# Swaps in a nanobody against a bacterial helicase-related protein

The starting design was a nanobody (VHH) that sat against a bacterial helicase-related protein mainly through CDR2 and CDR3.

Target sequence: MIELLTKKHPKEKVLVFSQFADTVRYLERRLKGAGVNAMAAVSGDTSDPTSFAWRFSPGSNNKRDKIKIAEELRVLIATDVLSEGQNLQDGAILVNYDLP

Starting design: QVQLQESGGGLVQAGGSLTLSCAVSGLSVRTLQVGWFRQAPGKEREFVAAITGIAGIKYYTDSVKGRFTISRDNAKNTVFLQMNSLKPEDTAVYYCAATASEITRLGPRPSDMDYWGQGTQVTVSS

The two are predicted to dock like this:
Amino acid sequence: MIELLTKKHPKEKVLVFSQFADTVRYLERRLKGAGVNAMAAVSGDTSDPTSFAWRFSPGSNNKRDKIKIAEELRVLIATDVLSEGQNLQDGAILVNYDLP
Amino acid sequence: QVQLQESGGGLVQAGGSLTLSCAVSGLSVRTLQVGWFRQAPGKEREFVAAITGIAGIKYYTDSVKGRFTISRDNAKNTVFLQMNSLKPEDTAVYYCAATASEITRLGPRPSDMDYWGQGTQVTVSS
């Protein structure tokens, strides 16, 4: 995971999906500790998940004028709370962390 | 082995609608990225839409946004492409494709896909 985000795809937008909120929190902690910036985690207990979708995908949501560069996210770690209801199409890479 | 079988192609008038189906065998559609590509005469095969992974993340090329909808039925292990407001420029052979990668591009290129169907012709008349 860390090598993927820091060496293989250091500038591309990455969406990391897990079904489990505990896994999302674990990944957030580990990646912050490894120096991954412009990152946020979203789970079922997150207030206003739409604002994170706009920060991750401002182009595809027509929010470029509202989202400052400093607020823009490169890495979004999420549960299915963001799936069917949000536009994440600025993303380039999807990681399915839970696949066996 | 993963196998893909497209159906639903045909001739339709401009402004009309058509639904393509891709029946998948060998693996669950939930563990795959499944996408539709198309190739018009004299052009390269191009990405149209994909639905990816357990979360079912959908991604569309710009020219079909708002007109095409990708979906899937996990019980039938089948992916669908609903094509509305069809235009003559949508005329192409449509291919279903899949990859079993845990790491994918949201808008895959043809070279990113491991498995391909045989294609189904869609012709949109004036």
């Amino acid at each position: 995971m860390i090598e993927l985000l820091t060496k293989k795809h250091p500038k591309e937008k990455v969406l990391v999906f897990s079904q489990f909120a505990d896994t999302v929190r674990y990944l957030e902690r580990r990646l912050k500790g490894a120096g991954v910036n412009a990152m946020a985690a979203v789970s079922g207990d997150t207030s206003d998940p739409t604002s994170f979708a706009w920060r991750f995908s401002p182009g595809s949501n027509n929010k470029r004028d509202k989202i400052k560069i400093a607020e823009e996210l490169r890495v979004l770690i999420a549960t299915d709370v963001l799936s069917e209801g949000q536009n994440l199409q600025d993303g380039a890479i999807l990681v399915n962390y839970d696949l066996p | 082995q993963v196998q893909l079988q497209e159906s639903g192609g045909g001739l339709v008038q401009a402004g009309g609608s058509l639904t393509l189906s891709c029946a998948v065998s060998g693996l669950s559609v939930r563990t795959l990225q499944v996408g539709w590509f198309r190739q018009a005469p004299g052009k390269e095969r191009e990405f149209v839409a994909a639905i990816t992974g357990i979360a079912g993340i959908k991604y569309y090329t710009d020219s079909v946004k708002g007109r095409f909808t990708i979906s899937r039925d996990n019980a039938k292990n089948t992916v669908f492409l609903q094509m509305n407001s069809l235009k003559p420029e949508d005329t192409a052979v449509y291919y279903c494709a899949a990859t079993a990668s845990e790491i994918t591009r949201l808008g895959p290129r043809p070279s990113d896909m491991d498995y391909w169907g045989q294609g189904t012709q869609v012709t949109v008349s004036s």

Numbering is sequential along each chain and follows no antibody scheme. CDR3 lay along a target strand, with binder E102, T104 and L106 making backbone hydrogen bonds to target N96, L94 and A92, respectively. Binder I103 rested on target L4 and V95, and binder R105 formed a salt bridge with target E12. In CDR2, T52, I54, A55 and I57 covered a hydrophobic patch of target L15, F17 and L94. Binder K58 paired with target E84, while binder Y59 and Y60 met target Q89.

All structures and outcomes here were computed, and none was measured.

## K58→L and T104→M

I'd call this mutant neutral for predicted binding, so the starting design remained the current lead. Binder L58 gave up the salt bridge to target E84, while binder M104 kept the backbone bond to target L94. The salt bridge therefore seemed dispensable.

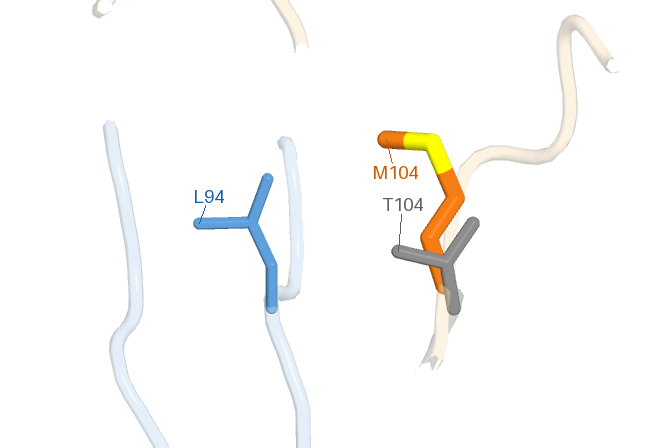
T104→M beside target L94, with the old side chain in gray, the new one in orange and the target in blue. In every panel, a dashed line is a polar contact in that particular model; the description keeps to bonds found in a majority of the models.

## A55→L and I103→T

Benchmarked against the current lead, this mutant ranked about equally for predicted binding. Binder L55 reached beyond target F17 to L15 and D80, whereas the smaller, polar T103 only grazed target L4 and V95. A gain in one loop may have offset a loss in the other.

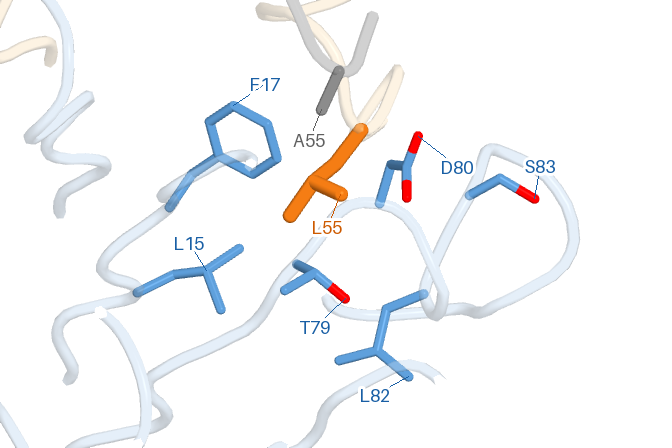
A55→L among target L15, F17, D80 and S83.

## R105→N and L106→T

Against the target, this mutant was predicted to perform far worse than the current lead. Binder R105 had paired with target E12, and binder L106 had nestled against target G91, A92 and L94. The mutant could not be placed reliably, but losing both the charge and the hydrophobic anchor was a plausible cause.

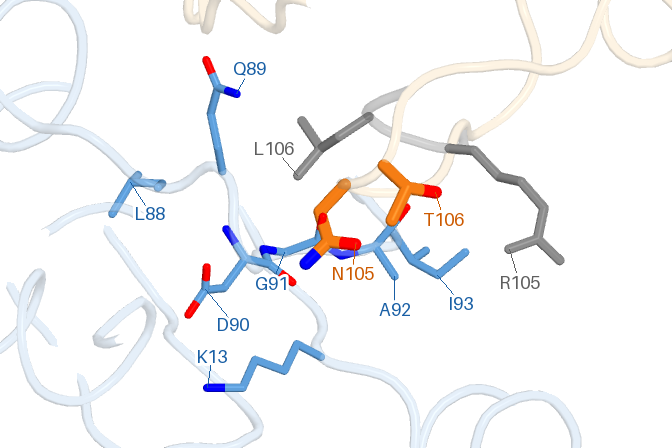
R105→N and L106→T laid onto the earlier design's pose, near target G91, A92 and I93.

## Q33→V and T104→R

Computed against the current lead, the outcome was strongly negative for binding. Binder Q33 had made no lasting contact, and binder T104 had held target L94 through its backbone. No trustworthy binding arrangement emerged, and the old contacts did not explain why.

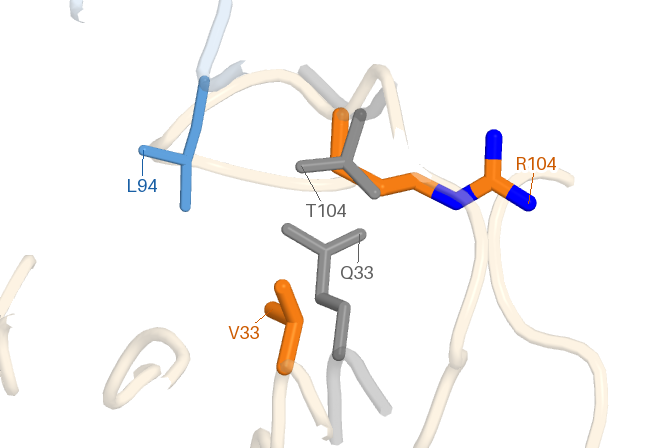
T104→R and Q33→V, shown with target L94.

## G53→E and K58→E

With these swaps built in, the target was expected to find the binder a far looser partner than the current lead. Its placement was uncertain. Binder G53 had brushed target N96, perhaps leaving little room for a side chain, and binder E58 may have repelled target E84, the lysine's former partner.

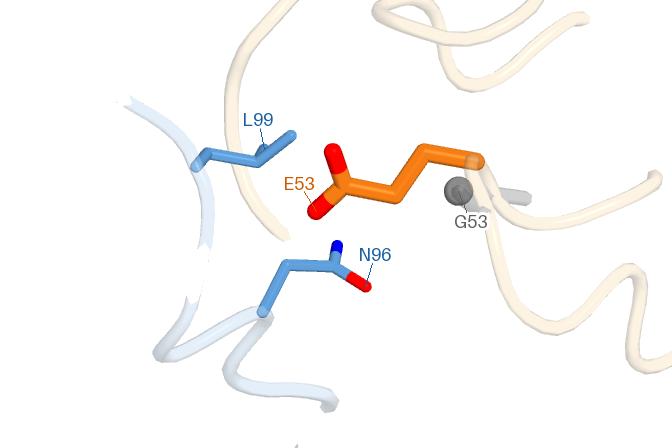
G53→E overlaid on the earlier design's pose, near target N96 and L99.

## I54→H and K58→Q

I'd call this pair a draw with the current lead for modelled binding. Binder H54 leaned on target Q19 instead of F17, and binder Q58 lost the salt bridge to target E84. Once again, an uncharged residue at 58 appeared tolerable.

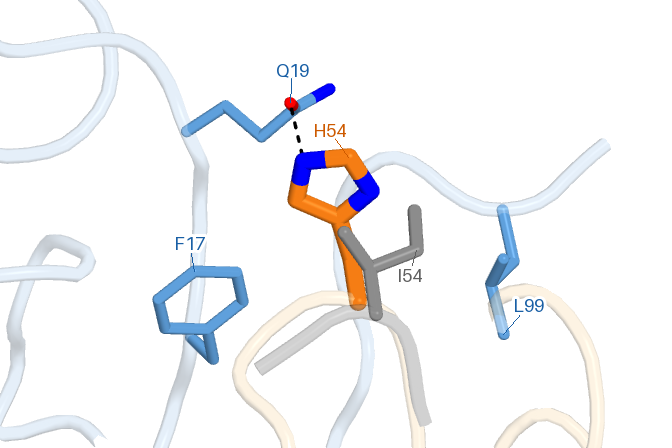
I54→H with target F17, Q19 and L99.

## A55→P and E102→R

Set against the current lead, this mutant ranked higher for predicted binding, and both swaps were carried forward. Binder P55 kept target F17 and added S83. Binder R102 retained the backbone bond to target N96 and also hydrogen-bonded to the backbone of target L99, as arginine can donate to a carbonyl where glutamate cannot.

Nearby, the backbone of binder I54 gained a bond to target N96, possibly because proline reshaped the loop. The mutant advanced even though binder K58 lost its salt bridge and binder L106 its contact with target L94. Either swap could have been responsible.

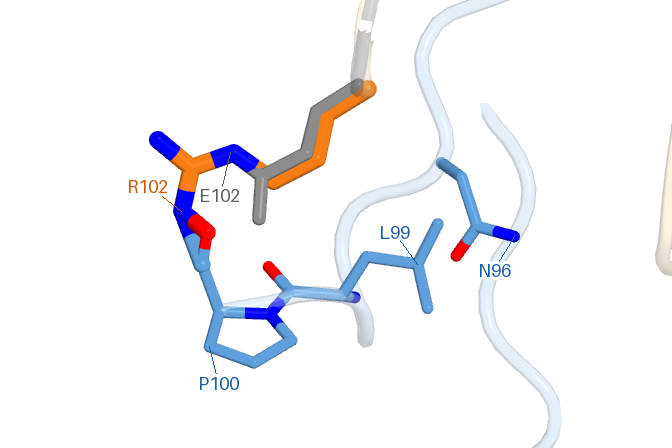
E102→R beside target N96, L99 and P100.

## P55→A and R102→G

In the prediction, this mutant performed worse against the target than the current lead. Binder A55 let go of target S83, and binder G102 kept the backbone bond to target N96 but lost target L99. Binder I54 also lost its bond to target N96. Undoing the recent gains likely explained the decline.

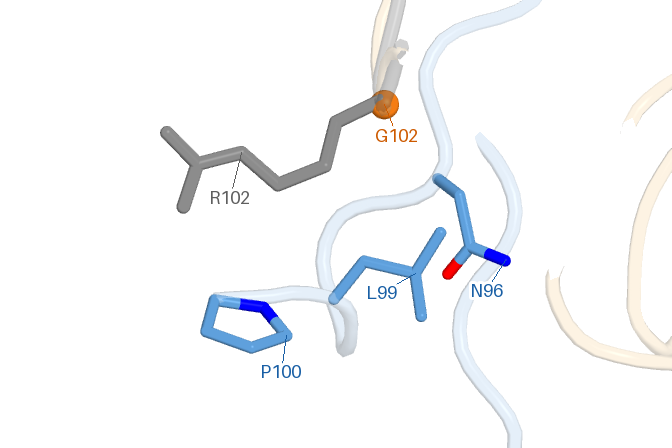
R102→G beside target N96, L99 and P100.

## I54→P and I57→Y

The computed outcome was positive for binding, and this mutant replaced the current lead. Binder P54 preserved both the packing against target F17 and the backbone bond to target N96. Binder I57 had by then been touching target L15 and L88, and the larger tyrosine covered S83 and L94 as well. Binder P55 also reached target D80.

Consecutive prolines may have stiffened CDR2 while the aromatic ring filled out the hydrophobic patch, though their contributions were not separated.

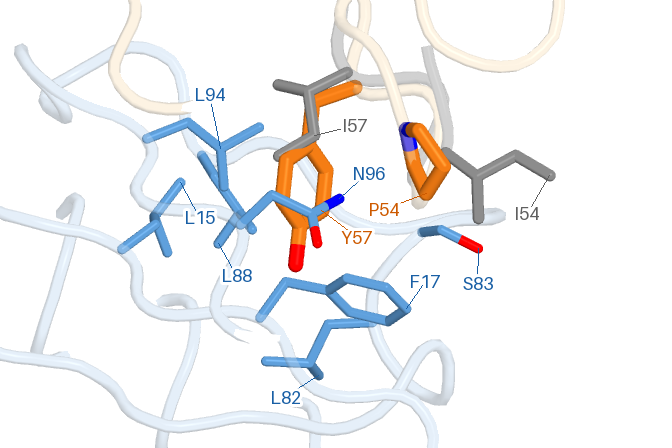
I57→Y and I54→P against target L15, F17, S83, L88, L94 and N96.

## Y57→D and Y59→T

With these swaps, the binder was predicted to be a much looser partner than the current lead. Binder D57 held none of the tyrosine's contacts, and binder T59 scarcely reached target Q89. A short, charged aspartate was probably a poor match for a surface built largely from leucines.

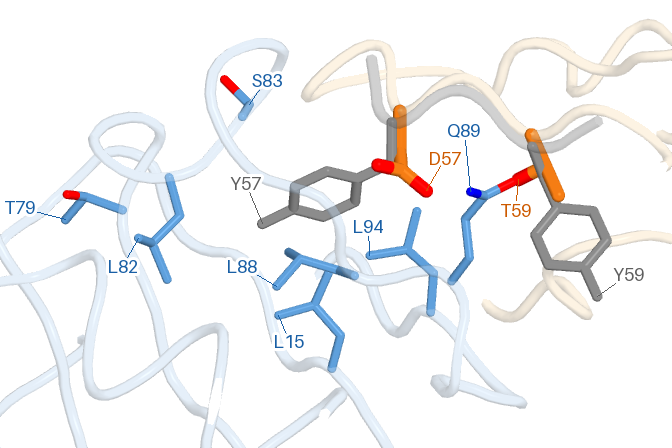
Y57→D and Y59→T with target L15, S83, L88, Q89 and L94.

## P54→E and Y59→T

I'd call this mutant a loser to the current lead for predicted binding. Binder E54 only skimmed target F17 and N96, losing the proline's packing and backbone bond. Binder T59 still rested on target Q89 this time, so the charged residue beside a hydrophobic patch was the likelier cause.

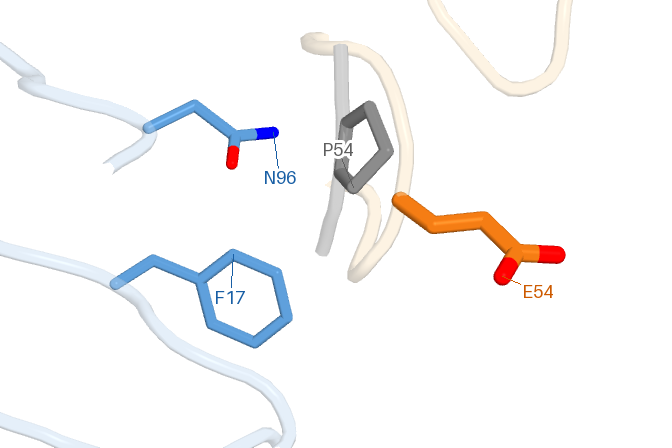
P54→E near target F17 and N96.

## P54→L and T104→M

Benchmarked against the current lead, this mutant ranked far lower for modelled binding. Binder L54 kept the proline's contacts with target F17 and N96, and binder M104 added packing to its backbone bond with target L94. The contacts did not account for the drop. Because T104→M had appeared earlier in a neutral mutant, lost rigidity at 54 was a tentative explanation.

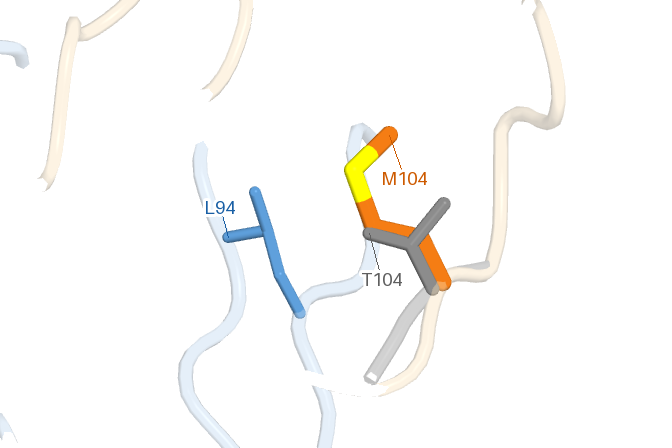
T104→M next to target L94.

## P54→A and L106→V

Against the target, this mutant was computed to perform much worse than the current lead. Binder A54 still met target F17 and N96, and binder V106 still met target G91 and A92, so the contacts offered no clear reason. A more flexible CDR2 or a shallower fit at 106 could have contributed.

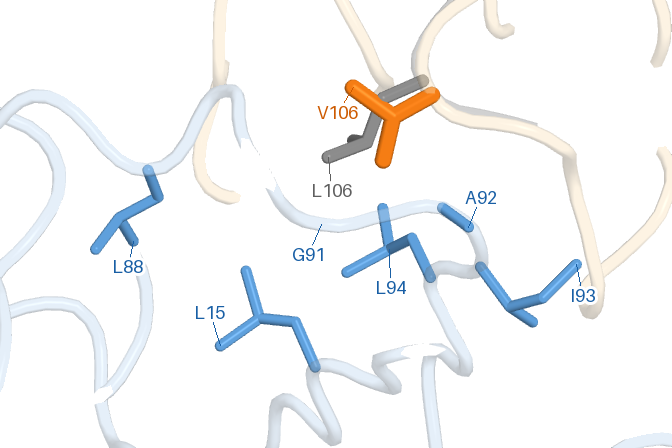
L106→V among target L88, G91, A92, I93 and L94.

## Y57→F and I103→F

Compared with the current lead, the computed outcome was sharply negative for binding. Without the hydroxyl, binder F57 kept target L15 and L88 but traded S83 and L94 for L82. Binder F103 stayed on target L4 and V95, while binder P55 slipped off target S83 and binder R105 off target I93. Either the missing hydroxyl or the extra bulk at 103 may have disturbed the fit.

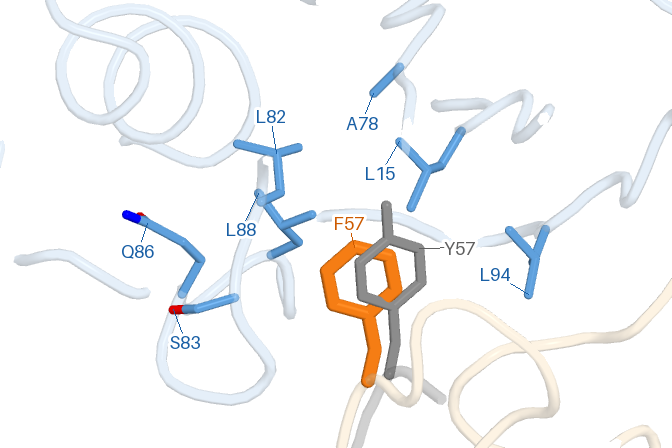
Y57→F among target L15, L82, S83, L88 and L94.

## T52→A and G107→R

With this pair engineered in, the target was expected to find the binder a tighter partner, and the mutant became the current lead. Binder G107 had made no stable contact, whereas R107 hydrogen-bonded to both the backbone and side chain of target Q89. Binder A52 largely withdrew from target L94.

The neighbours rearranged too. Binder K58 took over from Y60 in making a backbone bond to target Q89, and binder Y59 gained packing and a hydrogen bond at target L88. Arginine's reach plausibly suited this target loop, and the smaller alanine may have let CDR2 settle, but neither swap was tested alone.

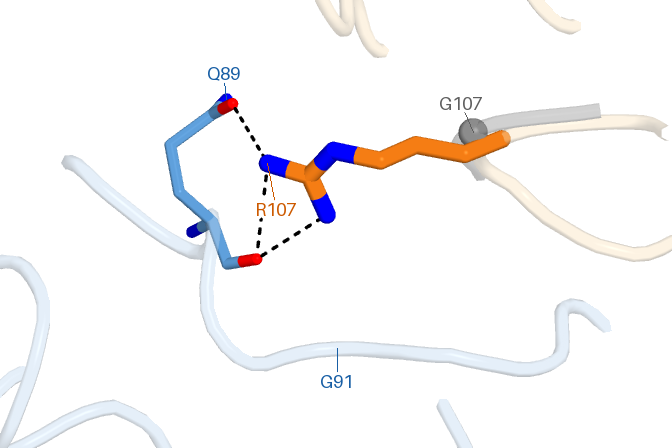
G107→R beside target Q89 and G91.

## Y59→K and R102→N

I'd call these swaps a loss for predicted binding relative to the current lead. Binder K59 engaged target Q89 but left L88. Binder R102 had been bonding to the backbone of target Y97 and L99, and the shorter asparagine bonded to that of P100 instead. Binder P54 and P55 also shed contacts, so the cost may have been spread over both loops.

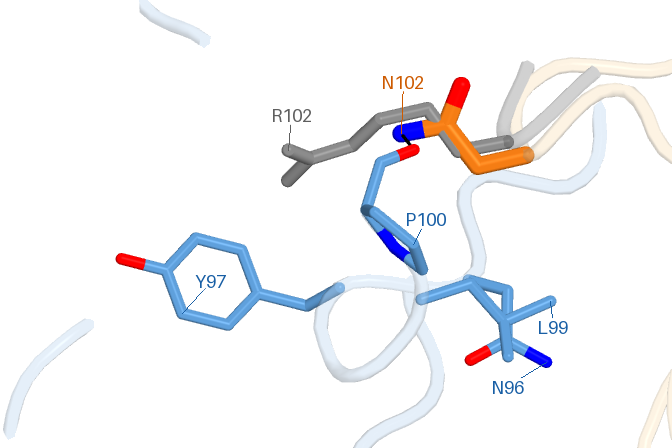
R102→N with target N96, Y97, L99 and P100.

## G53→D and I103→V

Next to the current lead, this mutant ranked far lower for computed binding. Binder D53 lost the backbone bond that glycine had by then formed with target N96, while binder V103 still touched target L4 and V95. Together with the earlier G53→E mutant, this suggested that an acidic side chain fitted poorly at 53.

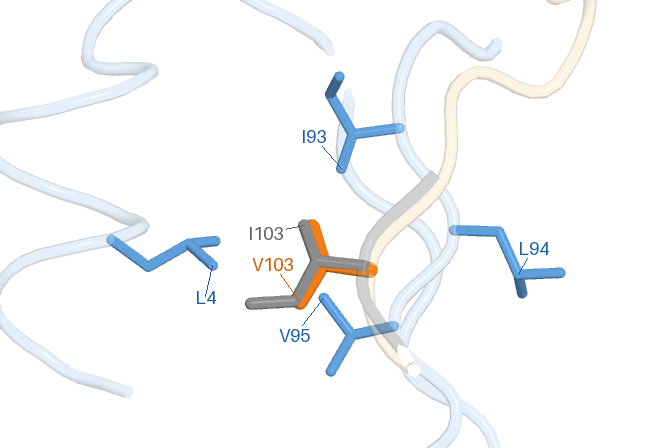
I103→V against target L4, I93, L94 and V95.

## A52→V and P55→A

Against the target, this mutant was modelled as performing worse than the current lead. Binder V52 restored packing against target L94. Binder A55 kept target F17 and D80 and met S83 through a backbone bond, but binder P54 lost its bond to target N96. The earlier P55→A mutant had lost the same bond, hinting that proline at 55 helped position its neighbour.

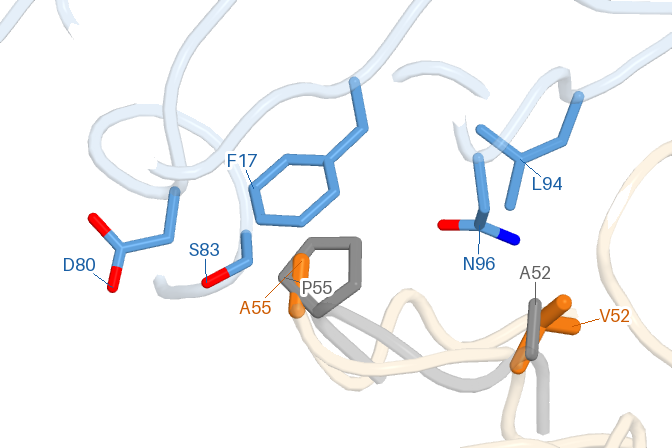
P55→A and A52→V with target F17, D80, S83, L94 and N96.

## Y59→L and T104→R

Computed against the current lead, the outcome was heavily negative for binding. Binder L59 kept target Q89 but, lacking the ring and hydroxyl, lost L88. Binder R104 held its backbone bond to target L94, yet binder L106 no longer packed against target A92 and I93. Both mutants carrying T104→R fell steeply, so arginine may have unsettled this stretch of CDR3.

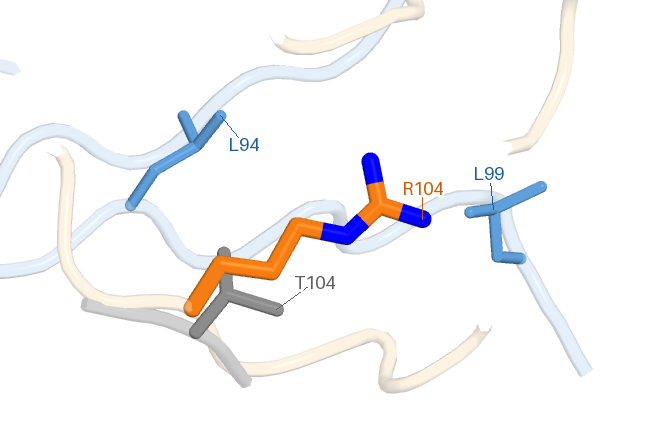
T104→R near target L94 and L99.

## The final design

The best design came from the T52→A and G107→R mutant, which also carried I54→P, A55→P, I57→Y and E102→R. It ranked far above the start for predicted binding, and its interface was modelled with confidence.

Final sequence: QVQLQESGGGLVQAGGSLTLSCAVSGLSVRTLQVGWFRQAPGKEREFVAAIAGPPGYKYYTDSVKGRFTISRDNAKNTVFLQMNSLKPEDTAVYYCAATASRITRLRPRPSDMDYWGQGTQVTVSS

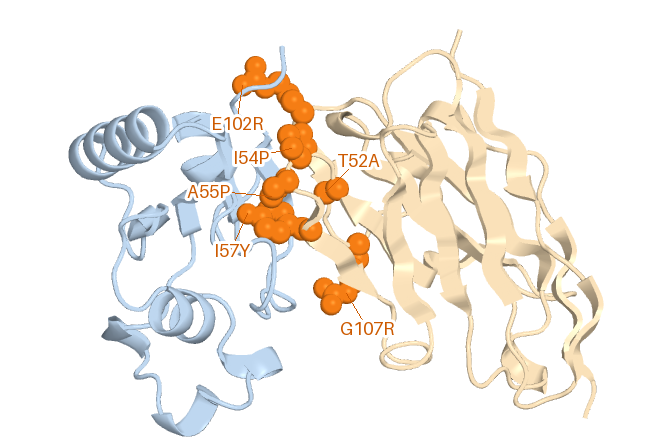
The whole final complex, with the target in pale blue, the binder in pale orange and side chains that differ from the start as orange spheres.

## What the target wanted from a binder

The predictions favored a CDR3 whose backbone paired with target A92, L94 and N96. Along it, they favored medium-sized hydrophobic side chains, with binder I103 on target L4 and V95 and binder L106 over target G91 to L94. Threonine stayed at binder 104, and R105 faced target E12. Long hydrogen-bond donors suited the ends: binder R102 for the backbone of target Y97 and L99, and binder R107 for target Q89.

In CDR2, they favored alanine at 52, glycine at 53 and prolines at 54 and 55, the prolines lying over target F17. Tyrosines suited binder 57, on the target's leucine patch, and binder 59, beside target L88 and Q89. The salt bridge from binder K58 appeared optional.

Because swaps came in pairs, preferences at single positions remained inferences. On that footing, the predictions argued against acidic residues at binder 53, 54 or 57, arginine at 104, short polar residues at 105 and 106 together, and replacing the prolines or tyrosines, even where most contacts survived.